Student: The target is a bacterial CbbQ/NirQ/NorQ/GpvN family protein, with this sequence: MASELRPPPSSSPAHGCWYREVGDELSCFRAAAAASLPVLLKGPTGCGKSRLVEAMAHELDRPLVTVACNDDTGAADLLGRWLVQGGDTVWQDGPVTRAVRSGAVLYLDEIAEAREDVIVVLHPLADHRRELFLDRHDEHLVAPPEFRLVVSFNPGYRQGAKDLKPSTRQRFVTIGLDYPPATVEQEIVANEAPCDAALARRLVALARKIRALDELALRETVSTRLLVMTARLVIAGLPPRTAGEAGIVGPLTDDDETAAALRELVQLSL

The starting nanobody, numbered sequentially along its chain, is: DVQLQASGGGSVQAGGSLRLSCVASQNVSDFLAMGWYRQVPGSQRERVALIQDGKIYYAGSVEGRFTISRDNAKNSIYLQMNNLKPEDSAVYYCRAWYGKSYWGQGTQVTVSS

Every structure and binding outcome here comes from computation, and none is a measurement.

What does M34V, in the binder's CDR1, do?

Tutor: It is predicted to destabilize the complex greatly. Met34 has no consistent contact with the target, yet with valine the design has no reliable binding pose, so the contacts don't explain the result. The starting design remains the incumbent, meaning the best so far.

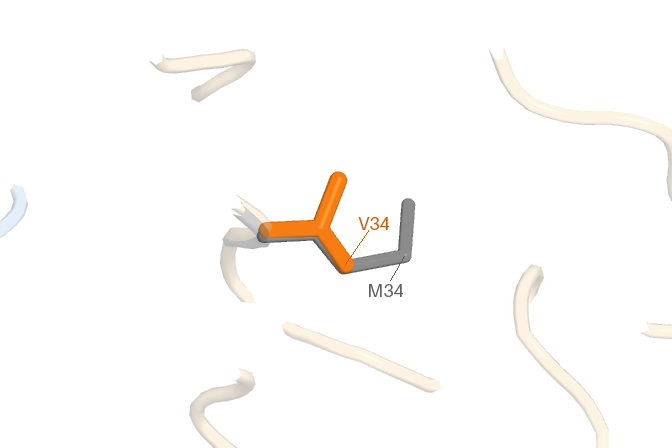
M34V is overlaid on the earlier pose, with the old side chain gray and the new one orange; target residues, blue in these close-ups, are too distant to appear here. Only one of the repeated predictions is pictured each time, with dashes for its possible hydrogen bonds; the description keeps to bonds found in a majority of the models.

Student: What about K100G, in CDR3?

Tutor: This mutation is predicted to stabilize the complex, and the design becomes the incumbent. Lys100 only grazes the target's Arg101, while Gly100 lightly touches both Arg101 and Ser102. Removing a positive side chain near an arginine may ease repulsion, or glycine may let the loop settle more comfortably. Elsewhere, the binder's Arg95 is no longer close to the like-charged target Arg62, and the binder's Glu63 stops resting against the target's His15.

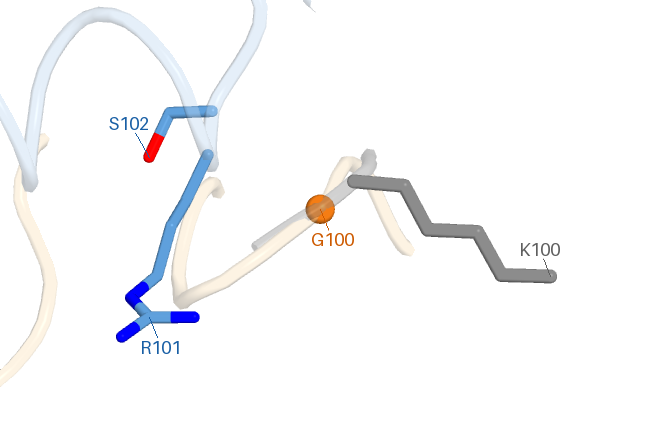
K100G is shown with the target's Arg101 and Ser102.

Student: How does L32Y fare, in CDR1?

Tutor: A large destabilization of the complex is predicted, so the incumbent stays. Leu32 lies against the target's Pro63 and Val65, a nonpolar patch well suited to an aliphatic side chain. With tyrosine, no dependable pose emerges. Its long, rigid ring and polar tip probably fit that patch poorly.

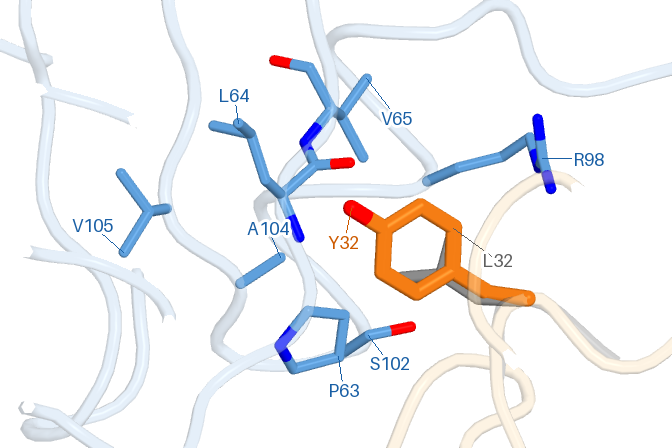
L32Y is overlaid on the earlier pose, among target residues including Pro63, Val65, Arg98 and Ser102.

Student: And L32E, at the same position?

Tutor: Glutamate is also predicted to destabilize the complex severely and is not kept. Leucine's contacts with the target's Pro63 and Val65 give way to an uncertain pose. A carboxylate is costly to strip of water, and neither of those side chains can hydrogen-bond to it. Taken with tyrosine, this suggests that the spot needs both a nonpolar surface and a shape like leucine's.

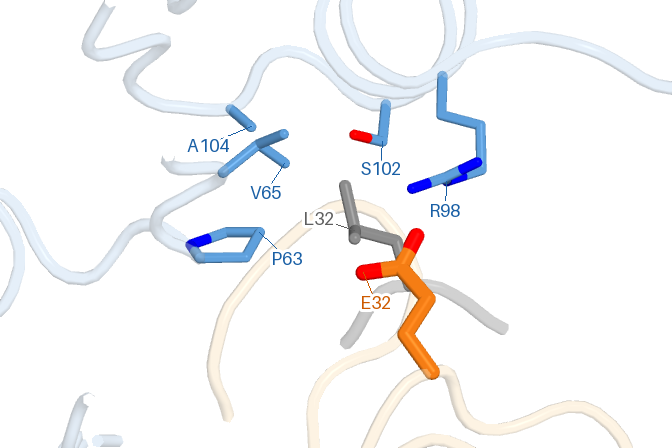
L32E is shown near the target's Pro63, Val65, Arg98, Ser102 and Ala104.

Student: What happens with Y58F, in CDR2?

Tutor: Predicted stability is essentially unchanged, and the incumbent keeps its tyrosine. Tyr58 rests on the target's Pro13, whereas Phe58 rests on Pro7, in the same N-terminal stretch. Either aromatic ring can lie against a proline, so the hydroxyl appears to add little.

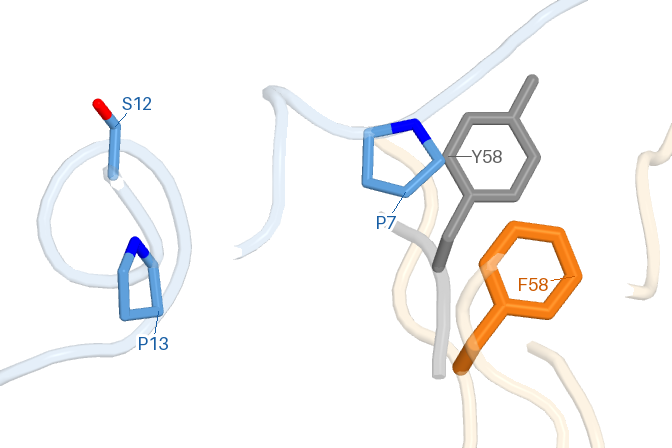
Y58F is shown with the target's Pro7, Ser12 and Pro13.

Student: What does Q52N do, also in CDR2?

Tutor: The shorter amide is predicted to stabilize the complex, giving a new incumbent that carries K100G/Q52N. Both Gln52 and Asn52 sit against the target's Pro63 and hydrogen-bond to the backbone of its Leu64. Elsewhere, the binder's Glu63 again meets the target's His15, and the binder's Arg95 is back near the target's Arg62. The contacts offer no clear reason for the gain. One possibility is that asparagine, with one fewer rotatable bond, gives up less freedom to make the same hydrogen bond.

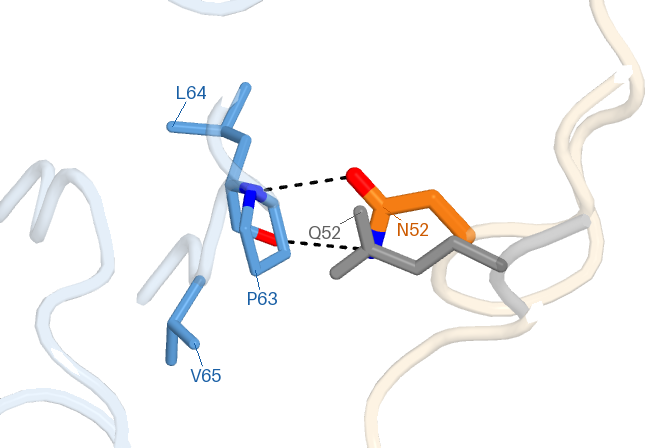
Q52N is shown beside the target's Pro63, Leu64 and Val65.

Student: What about A33D/A59G, in CDR1 and CDR2?

Tutor: Together they are predicted to destabilize the complex sharply, and neither is carried forward. In the incumbent, Ala33 nestles against the target's Pro63, and Ala59 just brushes the target's Ala14. The new design has no trustworthy pose. Aspartate would put a charge against the proline ring, and glycine could loosen CDR2, but this pair cannot tell us how much each contributes.

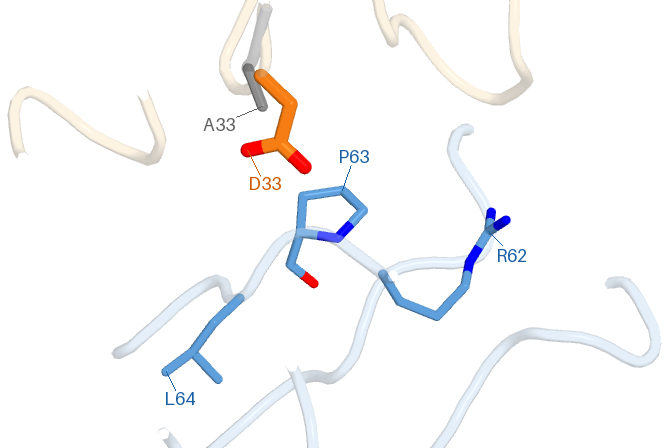
A33D is overlaid on the earlier pose, beside the target's Arg62, Pro63 and Leu64.

Student: And A33S on its own?

Tutor: Even this small mutation is predicted to destabilize the complex greatly, so alanine stays. Ser33 touches the target's Pro63 just as Ala33 does, and the contacts alone don't account for the loss. A likely cost is placing a hydroxyl against a nonpolar ring with no hydrogen-bond partner on the target. Alanine's methyl group carries no such cost.

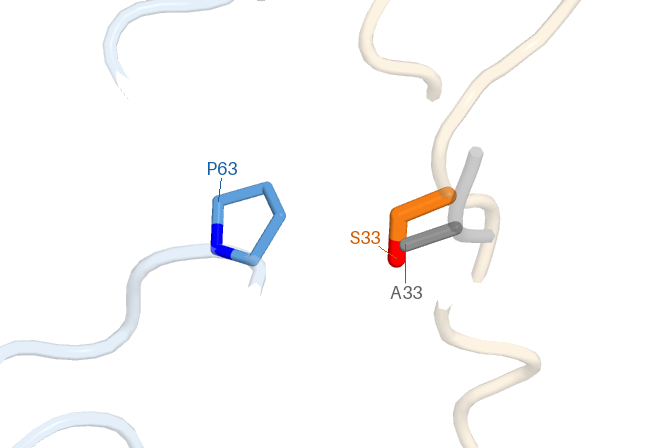
A33S is shown against the target's Pro63.

Student: How does W97M turn out, in CDR3?

Tutor: The prediction is a much less stable complex, and the incumbent stands. Both side chains contact the target's Pro63, but tryptophan offers a broad aromatic face that suits a proline ring, while methionine is narrow and flexible. New contacts do appear. The binder's Asp53 forms a salt bridge with the target's Arg98, and the binder's Tyr98 leans on that arginine and hydrogen-bonds to the target's Asp93. These apparently cannot make up for losing the indole.

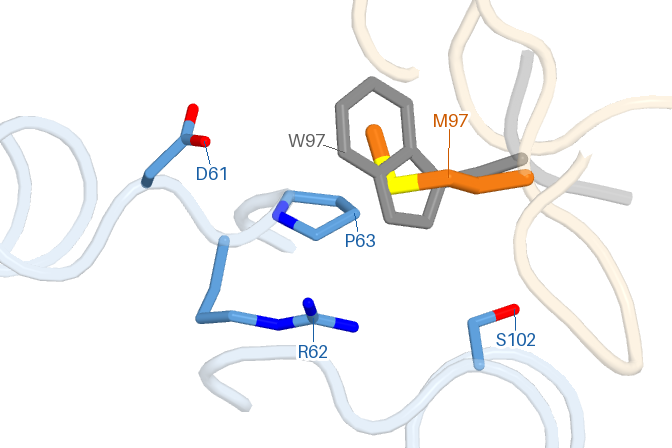
W97M is shown with the target's Asp61, Arg62, Pro63 and Ser102.

Student: What happens with L32E/G100D?

Tutor: This pair is predicted to destabilize the complex heavily and is dropped. The incumbent's Leu32 covers the target's Pro63 and Val65, and its Gly100 skims the target's Arg101 and Ser102. With both acids present, the binder has no well-defined pose. L32E alone has a similar effect in an earlier incumbent, so it may be sufficient here. Asp100 provides no rescue, but its own effect is unknown.

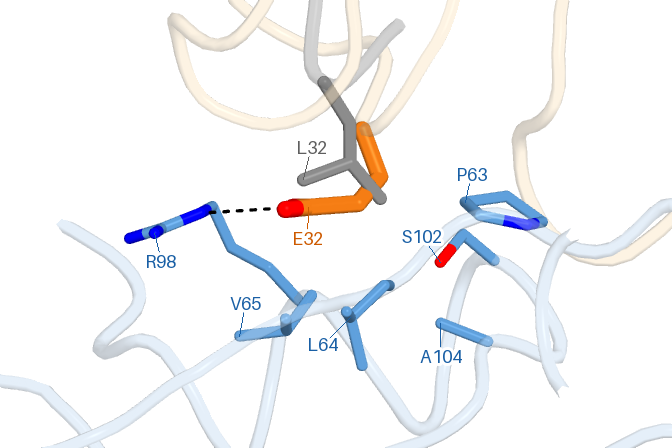
L32E is shown among target residues including Pro63, Val65, Arg98 and Ser102.

Student: And Y58F/R95M, in CDR2 and CDR3?

Tutor: A far less stable complex is predicted, leaving the incumbent in place. Arg95 forms a salt bridge with the target's Asp61, despite lying near the target's Arg62, while Met95 makes no lasting contact. Tyr58, in this incumbent, shares a backbone-to-backbone hydrogen bond with the target's Ala14, whereas Phe58 only grazes the target's Ser12.

The pose also moves. The binder's Lys55, Tyr57 and Glu63 lose their contacts with the target's Glu54, Cys17 and His15, respectively. Meanwhile the binder's Leu32, Asp53 and Trp97 gain contacts with the target's Ser102, Arg98 and Arg62. Since Y58F alone is about neutral earlier, the lost Arg95 salt bridge is the likelier cause, although R95M is not seen by itself.

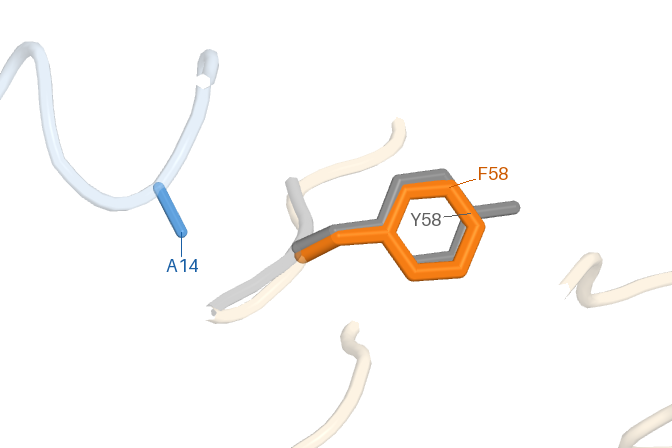
Y58F is shown near the target's Ala14, with the old binder overlaid on the new pose.

Student: What does M34V/G99D do, in CDR1 and CDR3?

Tutor: The combination is predicted to stabilize the complex, and it becomes the incumbent, retaining K100G/Q52N. Neither Met34 nor Val34 touches the target consistently. Gly99 brushes the target's Arg101 and Ser102, and Asp99 brushes only Arg101. The binder's Glu63 also loses its contact with the target's His15. An acid near an arginine could be favorable, but no salt bridge appears, and neither mutation can be credited separately. Valine is strongly unfavorable in the starting design, so its effect seems to depend on the rest of the sequence.

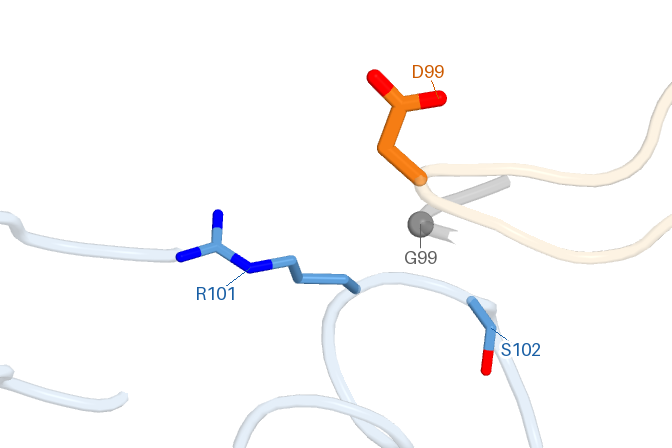
G99D is shown with the target's Arg101 and Ser102.

Student: What about D99N?

Tutor: It is predicted to leave the complex about as stable as before, so the incumbent keeps Asp99. Asparagine settles against the target's Arg101, which aspartate only grazes. A neutral side chain of similar shape does about as well, suggesting that the negative charge is not essential here.

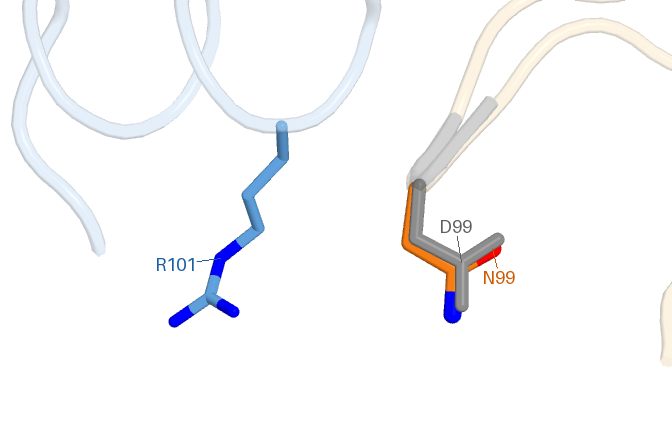
D99N is shown beside the target's Arg101.

Student: And N52Q, which restores the starting residue?

Tutor: The reversal is predicted to destabilize the complex, and Asn52 stays. Glutamine keeps the contact with the target's Pro63 and the hydrogen bond to its Leu64 backbone, and even adds packing against Leu64. More contact need not mean a better fit. Asparagine is favored in two different backgrounds, which supports the inference that its shorter reach suits this hydrogen bond.

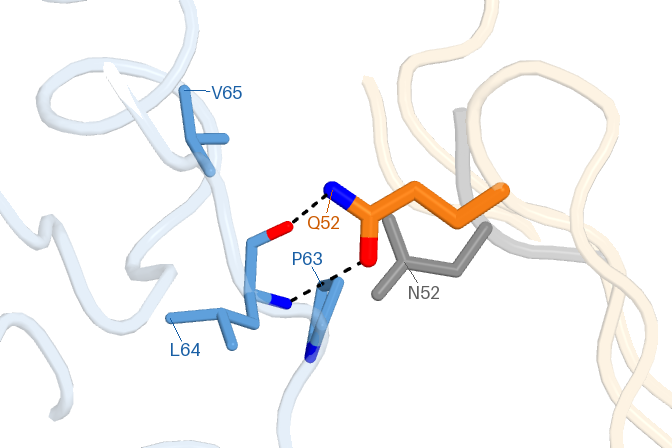
N52Q is shown with the target's Pro63, Leu64 and Val65.

Student: How does A33S/G100K fare?

Tutor: These mutations are predicted to destabilize the complex, and the incumbent holds. Position 33 still meets the target's Pro63, and position 100 still lightly touches the target's Arg101 and Ser102, so the contacts don't explain the decline. It does agree with the earlier single mutations, which favor alanine over serine and glycine over lysine, though their shares here cannot be separated.

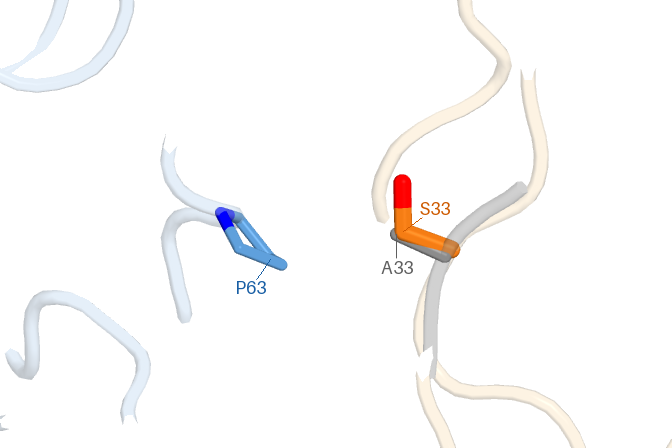
A33S is shown next to the target's Pro63.

Student: Which design is best overall?

Tutor: The one carrying M34V/Q52N/G99D/K100G. It is predicted to form a far more stable complex than the starting design, with a confidently modelled interface. Its sequence is: DVQLQASGGGSVQAGGSLRLSCVASQNVSDFLAVGWYRQVPGSQRERVALINDGKIYYAGSVEGRFTISRDNAKNSIYLQMNNLKPEDSAVYYCRAWYDGSYWGQGTQVTVSS

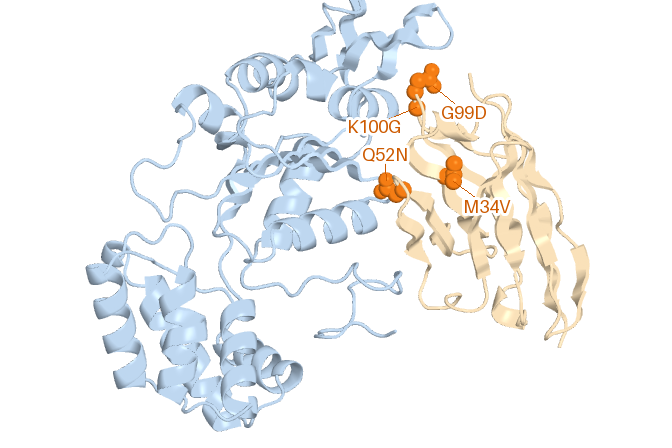
The whole final complex is shown with the target pale blue, the binder pale orange and the side chains that differ from the start as orange spheres.

Student: What does this target want from a binder?

Tutor: The predictions favor a close nonpolar fit around the target's Pro63. The binder supplies it with aliphatic Leu32, which also reaches the target's Val65, small Ala33 and broad, aromatic Trp97. Beside them, a short amide at binder position 52 hydrogen-bonds to the target's Leu64 backbone.

The target's Asp61 is the polar anchor, taking salt bridges from the binder's Arg47 and Arg95 and a hydrogen bond from its Tyr37. Arg47 also hydrogen-bonds to the target's His58, and the binder's Tyr57 rests on the target's Ala14 and Cys17. Positions 37, 47 and 57 are never mutated, so their importance is inferred only from contacts.

At the binder's edges, the predictions accept tyrosine or phenylalanine at 58 and aspartate or asparagine at 99, and prefer glycine to lysine at 100. Val34 is supported only in its final context. They argue against charge or a bulky ring at 32, polarity at 33, a longer amide at 52, exchanging the indole at 97 for a flexible chain and, less certainly, removing the positive charge at 95.